The target is the endolytic peptidoglycan transglycosylase RlpA from Pseudomonadota.

Target sequence: MRIYFLLAAFIFLGACSTQSSSPKLGSSGQASWYGAYHHGKKTASGERFNQNALTAAHRTLAFGTRVKVTNTLNNKSVTVRINDRGPYSKGRVIDLSRAAASKIDMIQNGVVPVRLQVLR

Starting minibinder: LEELAEAIYQFDRTGDTARLRRVAEEVLRRVPLSERERRLIRQLIRAMREYERAGGEDEAIYERIEHLVGRLIVLIDERFAQ

Predicted complex (target, then binder):
């Protein structure tokens, strides 16, 4: 199965026949961000939260997992590393560090719709 | 204002709009706030009351709550960045 080429065709033609295993976990939802109040506090992984690092909280993804987060309002993306748990509120799928939120221009919005793509 | 930041964090972890609303009401009463902060917190309280009255199912109201929470996150960050 030549999944690699089908994914590329999906990007160009939008006619990808492989819709299976699209990242089910939080493929779309709301994102928020953490800032100065949380800086220096321990995350669920035991790592101290650094608002300047490209990290995020996710309910179930293993710590260290890399996730591409796309702000669907402007189509900007950032890749983050999961180091924390949550969010658990309805509709929220990820909370970003302030630095990650800045890269996708969501600081002033506070909460934006996003799509998630799990990387490795 | 620390109570409100913690309540937003707990709302993020639990989805409990009632606790966030109660803390927001206490902050509005007890904490010196700017006019912008007061207005935003009142709007949030109102939206959460409307959401609860609608049975917790109205997506349009929920989106407004999330927008208002987003604006509060920005204001709180500015306060703690000092």
């Amino acid at each position: 199965m030549r999944i690699y080429f089908l994914l590329a065709a999906f990007i160009f033609l939008g006619a990808c026949s492989t819709q299976s295993s699209s990242p089910k976990l939080g493929s779309s939802g709301q994102a928020s961000w953490y800032g100065a109040y949380h800086h220096g506090k321990k995350t669920a992984s035991g790592e101290r939260f650094n608002q300047n690092a490209l990290t995020a909280a996710h309910r179930t993804l293993a710590f260290g997992t890399r996730v591409k987060v796309t702000n669907t309002l402007n189509n900007k993306s950032v890749t983050v590393r999961i180091n924390d748990r949550g969010p658990y509120s309805k509709g929220r799928v990820i909370d970003l560090s302030r630095a990650a939120a800045s890269k996708i221009d969501m600081i002033q919005n506070g909460v934006v719709p996003v799509r998630l793509q799990v990387l490795r | 204002l620390e109570e409100l930041a913690e309540a937003i964090y707990q709302f993020d972890r639990t989805g409990d709009t009632a606790r966030l609303r109660r803390v927001a009401e206490e902050v509005l009463r007890r904490v010196p706030l700017s006019e912008r902060e007061r207005r935003l917190i009142r709007q949030l309280i109102r939206a959460m009351r409307e959401y609860e009255r609608a049975g917790g199912e109205d997506e349009a109201i929920y989106e407004r709550i999330e927008h208002l929470v987003g604006r509060l996150i920005v204001l709180i960050d500015e306060r703690f960045a000092q």

All structures and outcomes here were computed rather than measured, with each effect judged by comparing how the predicted interfaces scored.

## Variant 1

In the binder, Asp12 to Ser in helix 1 and Ile73 to Thr in helix 4 left predicted binding about unchanged, so the start remained the running best. Asp12 had formed a salt bridge with target Arg92 but sat near the like charge of target Asp95. Neutral Ser hydrogen-bonded to both, perhaps giving up an attraction and a repulsion together. Thr73, like Ile, rested against target Trp33.

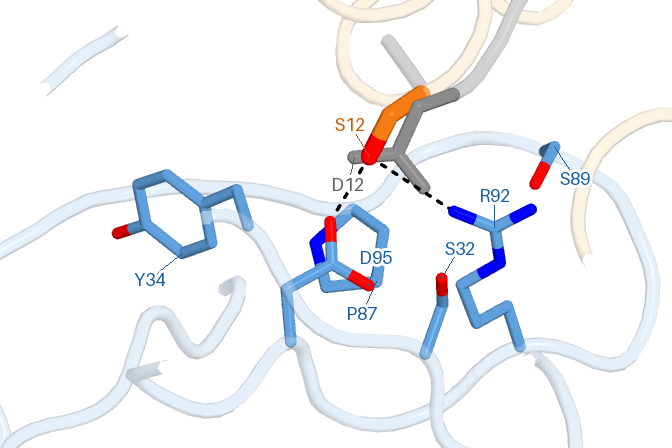
Asp12 to Ser, with the old side chain gray, the new one orange, and target residues including Arg92 and Asp95 blue. Dashes in these pictures mark polar contacts in a single prediction; the text follows the consensus of the predictions, so the two can differ.

## Variant 2

Tyr62 to Ser and Ala81 to Glu, both in helix 4, scored about level with the running best and were not kept. Ser lost the ring's packing and backbone hydrogen bond with target Lys90, while Glu81 gained a salt bridge to target Arg98. The two effects may have cancelled.

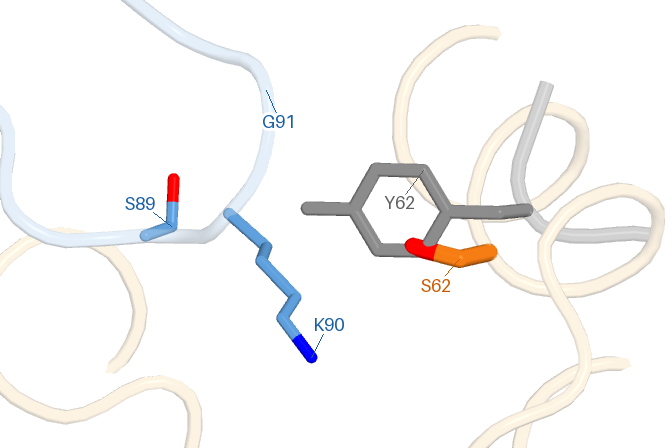
Tyr62 to Ser beside target Ser89, Lys90 and Gly91.

## Variant 3

With Ser34 to Thr in a loop, and Glu63 to Asp and Glu66 to Asn in helix 4, computed binding went up, giving a new running best. Asp63 hydrogen-bonded to target Gln30, where Glu had made no lasting contact. Asn66 exchanged a salt bridge with target Arg92 for hydrogen bonds to Arg92 and the Lys90 backbone. Position 34 stayed off the interface, so the shorter polar pair was the likelier cause.

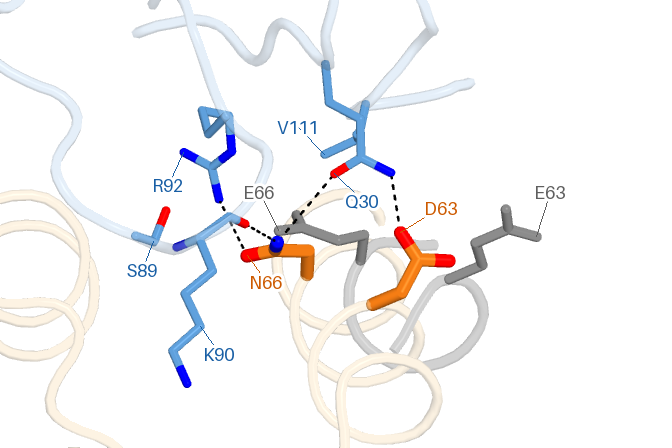
Glu66 to Asn and Glu63 to Asp near target Gln30, Lys90 and Arg92.

## Variant 4

Four helix 4 replacements, Ile73 to Val, Val74 to Leu, Phe80 to Arg and Ala81 to Leu, reduced predicted binding and were dropped. Ile73, Val74 and Phe80 had lain against target Trp33, Gln108 and Tyr37, respectively. Reshaping this nonpolar face and adding a charge may have spoiled the fit, but the variant could not be placed reliably on the target.

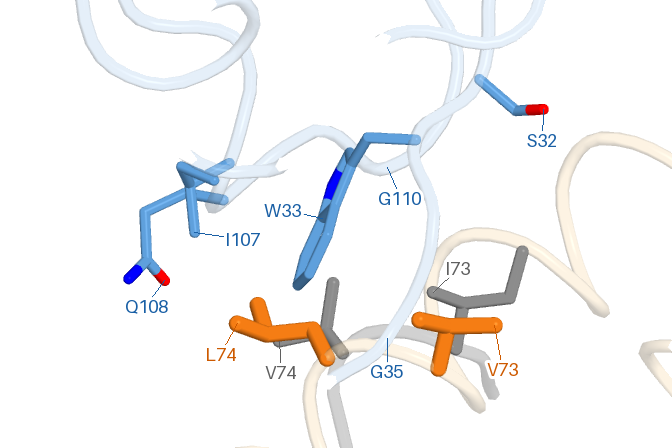
Val74 to Leu and Ile73 to Val near target Trp33 and Gln108.

## Variant 5

Gln43 to Glu and Met48 to Leu, in helix 3, made no appreciable difference to computed binding and were set aside. Neither position engaged the target steadily, before or after.

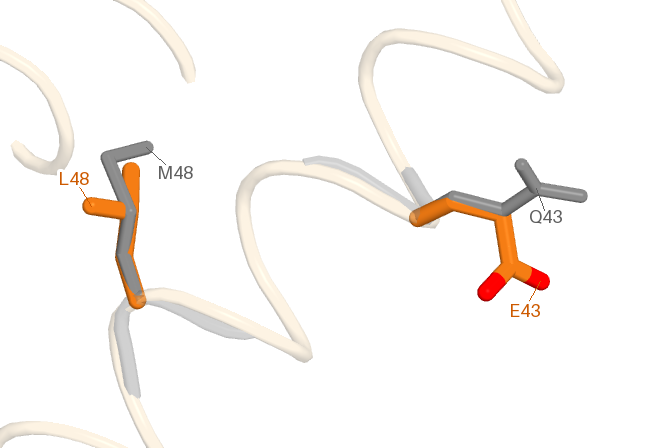
Gln43 to Glu and Met48 to Leu, with no target residue close enough to draw.

## Variant 6

Asn66 to Leu and Phe80 to Val, in helix 4, scored below the running best and were discarded. Leu's side chain could not supply Asn's hydrogen bonds to target Lys90 and Arg92, and Val offered less surface than Phe for target Tyr37. Either might explain the decline, though the modelled placement was uncertain.

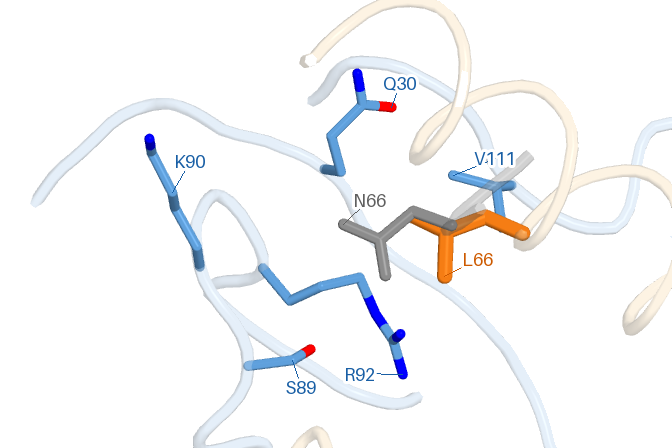
Asn66 to Leu among target Gln30, Lys90 and Arg92.

## Variant 7

After Glu2 to Val in helix 1 and Asp77 to Tyr in helix 4, computed binding went down sharply, and the running best stood. Glu2 had leaned on target Tyr37. Asp77 had touched target Trp33, hydrogen-bonded to the Ala36 backbone and formed a salt bridge with Arg98. A bulky, neutral Tyr probably could not fill that role, although no dependable arrangement emerged to show it.

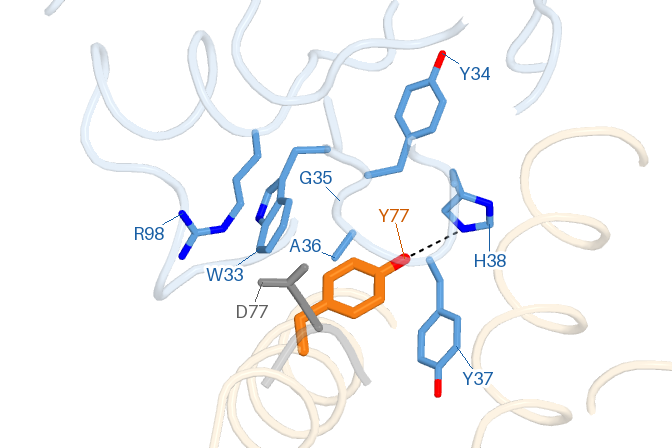
Asp77 to Tyr near target Trp33, Ala36 and Arg98.

## Variant 8

Leu1 to Met at the binder's N-terminus and Ile73 to Thr in helix 4 improved predicted binding, and both were carried forward. Position 1 had no stable target partner, and the smaller, more polar Thr73 still packed against target Trp33. These contacts did not explain the gain, and Thr73 had also been part of the neutral variant 1.

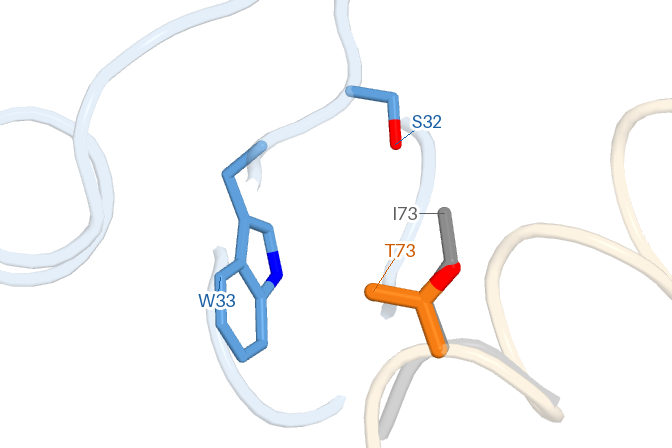
Ile73 to Thr beside target Ser32 and Trp33.

## Variant 9

Asp63 to Leu and Asn66 to Trp, in helix 4, lowered computed binding and were not retained. Packing took the place of hydrogen bonds to target Gln30 and the Lys90 backbone, with Leu against Gln30 and Trp against Ser89 and Arg92. Binder His67 also lost contact with target Val111. This polar patch appeared to favor hydrogen bonding over hydrophobic bulk.

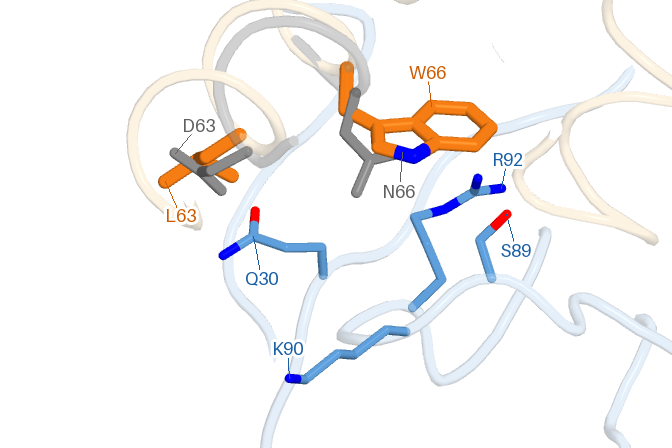
Asn66 to Trp and Asp63 to Leu with target Gln30, Ser89, Lys90 and Arg92.

## Variant 10

Asp12 to Ser in helix 1, Ile41 to Val and Ala54 to Leu in helix 3, and Arg71 to Gln in helix 4 together scored above the running best and succeeded it. Ser12 again hydrogen-bonded to target Arg92 and Asp95, and its backbone now paired with target Ser89 as well as Tyr88. The other new residues had no persistent target contacts. Relief of repulsion from Asp95 was a plausible cause, but variant 1 had shown no gain, so the surrounding sequence or the accompanying replacements may have mattered.

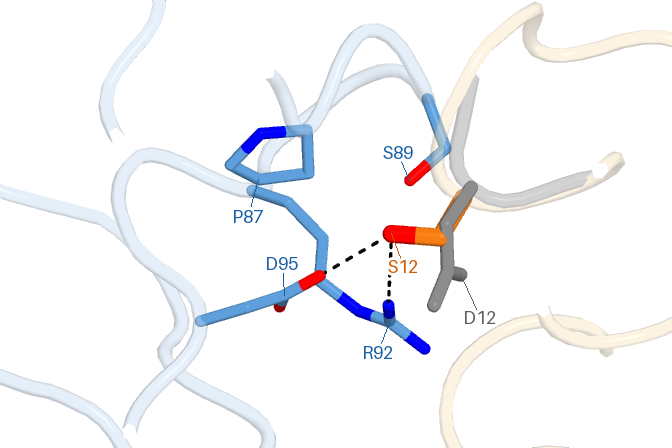
Asp12 to Ser near target Pro87, Ser89, Arg92 and Asp95.

## Variant 11

With Val31 to Thr in a loop and Met48 to Ile in helix 3, predicted binding improved, and both joined the running best. Neither position held a target contact, and binder Glu6 ceased packing against target Tyr37, so the interface offered no clear explanation. An effect on the binder's own fold was possible.

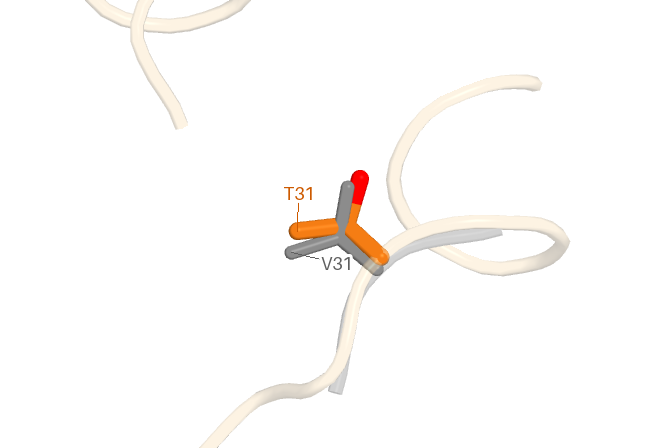
Val31 to Thr, with no target residue near enough to show.

## Variant 12

Ser12 to Tyr in helix 1 and Gly15 to Pro in the following loop sent computed binding down and were left behind. Tyr kept a hydrogen bond to target Arg92 but merely packed against Asp95, while Pro settled against target Tyr88 and Ser89. Binder Tyr62 lost its hydrogen bond to the target Lys90 backbone. Added bulk or stiffness may have disturbed the fit along this target loop.

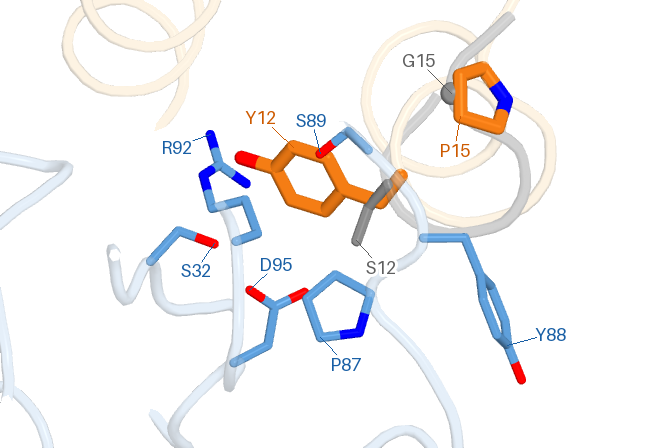
Ser12 to Tyr and Gly15 to Pro beside target Tyr88, Ser89, Arg92 and Asp95.

## Variant 13

Asp77 to Phe and Phe80 to Leu, in helix 4, scored far below the running best and were rejected. Phe77 lay against target Trp33 and Arg98 but lacked Asp's salt bridge and its hydrogen bond to the Ala36 backbone. Leu80 reached target Tyr37 but no longer Ala36. Together with variant 7, this suggested an important role for the carboxylate at 77, though neither variant changed it alone.

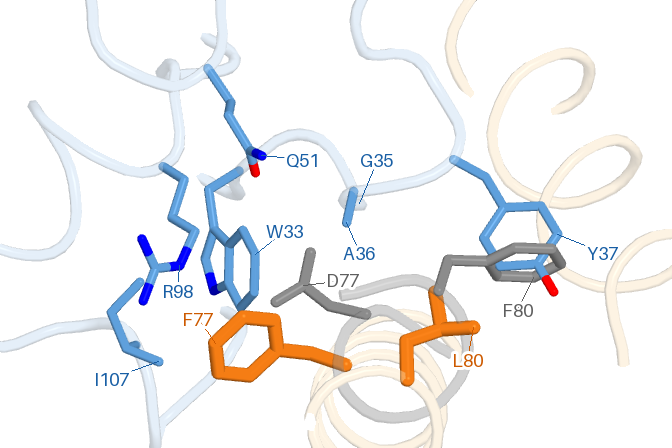
Asp77 to Phe and Phe80 to Leu near target Trp33, Ala36, Tyr37 and Arg98.

## Variant 14

Glu6 to Val in helix 1, with Asn66 to Ser, His67 to Tyr and Val74 to Asn in helix 4, greatly reduced predicted binding, and none was kept. Asn66 had engaged target Gln30, Lys90 and Arg92, while His67 and Val74 had met target Val111 and Gln108. Several supports may have failed at once, but the new complex was too uncertain to assign contacts.

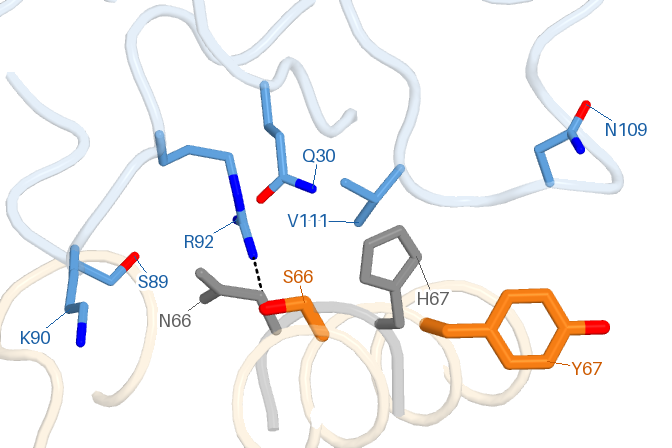
Asn66 to Ser and His67 to Tyr near target Gln30, Lys90, Arg92 and Val111.

## Variant 15

For Tyr51 to His in helix 3 and His67 to Phe in helix 4, computed binding went down, leaving the running best in place. The shorter His51 lost Tyr's hydrogen bond to target Lys90, and Phe67 did not maintain the packing with target Val111. Binder Asp63 also lost its bond to target Gln30. Any of these losses could have contributed.

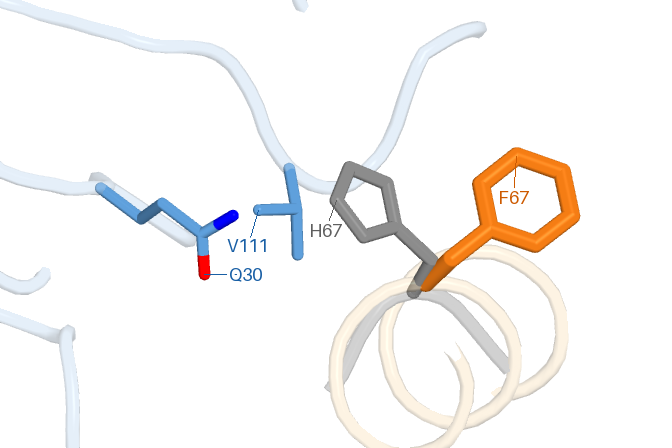
His67 to Phe with target Gln30 and Val111.

## Variant 16

Arg13 to Met in helix 1 and Asp16 to Lys in the adjoining loop scored above the running best and were adopted. Arg had only grazed target Tyr88, whereas Met packed against it, and position 16 remained off the interface. A flexible nonpolar chain suits an aromatic ring, which may have outweighed the loss of hydrogen bonds from binder Ser12 to target Asp95 and from binder Asn66 to target Gln30.

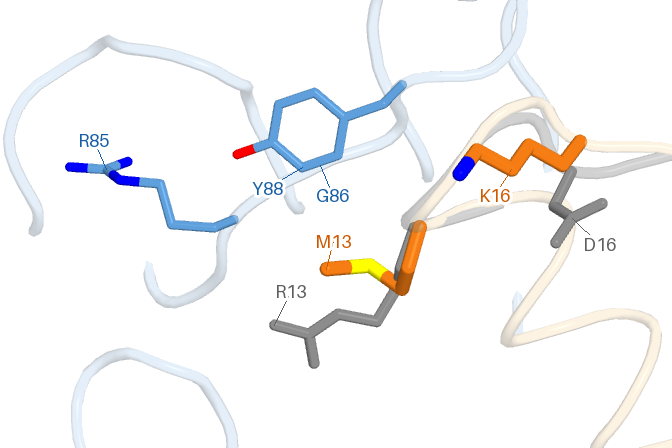
Arg13 to Met and Asp16 to Lys near target Arg85, Gly86 and Tyr88.

## What the predictions favored

Variant 16 was the overall best, combining its replacements with those of variants 3, 8, 10 and 11. It scored far above the start, with a confidently predicted interface.

Final sequence: MEELAEAIYQFSMTGKTARLRRVAEEVLRRTPLTERERRLVRQLIRAIREYERLGGEDEAIYDRINHLVGQLTVLIDERFAQ

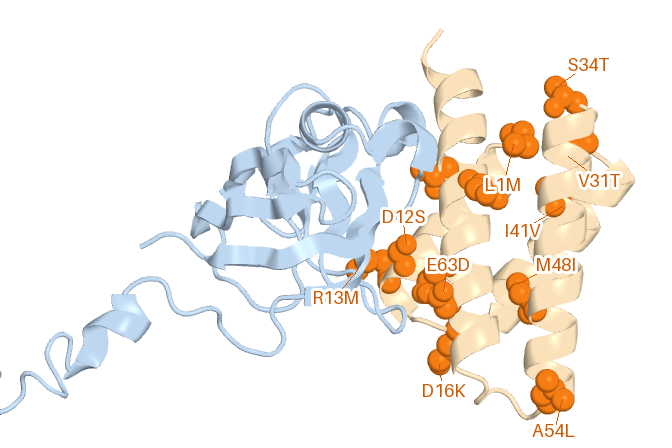
The final complex, with the target pale blue, the binder pale orange and side chains that differ from the start as orange spheres.

Binder helices 1 and 4 carried most of the interface, and because replacements always came in groups, preferences at single positions remained inferences. Around target Gln30 and the loop from Tyr88 to Arg92, the predictions favored short hydrogen-bonding side chains on the binder: Ser12, Asp63 and Asn66. They also favored a nonpolar Met13 against target Tyr88, and Tyr51 reaching target Lys90. Binder Tyr62 appeared more replaceable.

Around target Trp33, Ala36, Tyr37 and Arg98, the predictions favored a small acidic Asp77 flanked by a compact Thr73 and an aromatic Phe80. Binder His67 and Val74 added packing against target Val111 and Gln108. The changes to avoid, judging by predicted binding, were aromatic rings at 77, bulky or hydrophobic side chains at 12, 63 and 66, and loss of the ring at 80.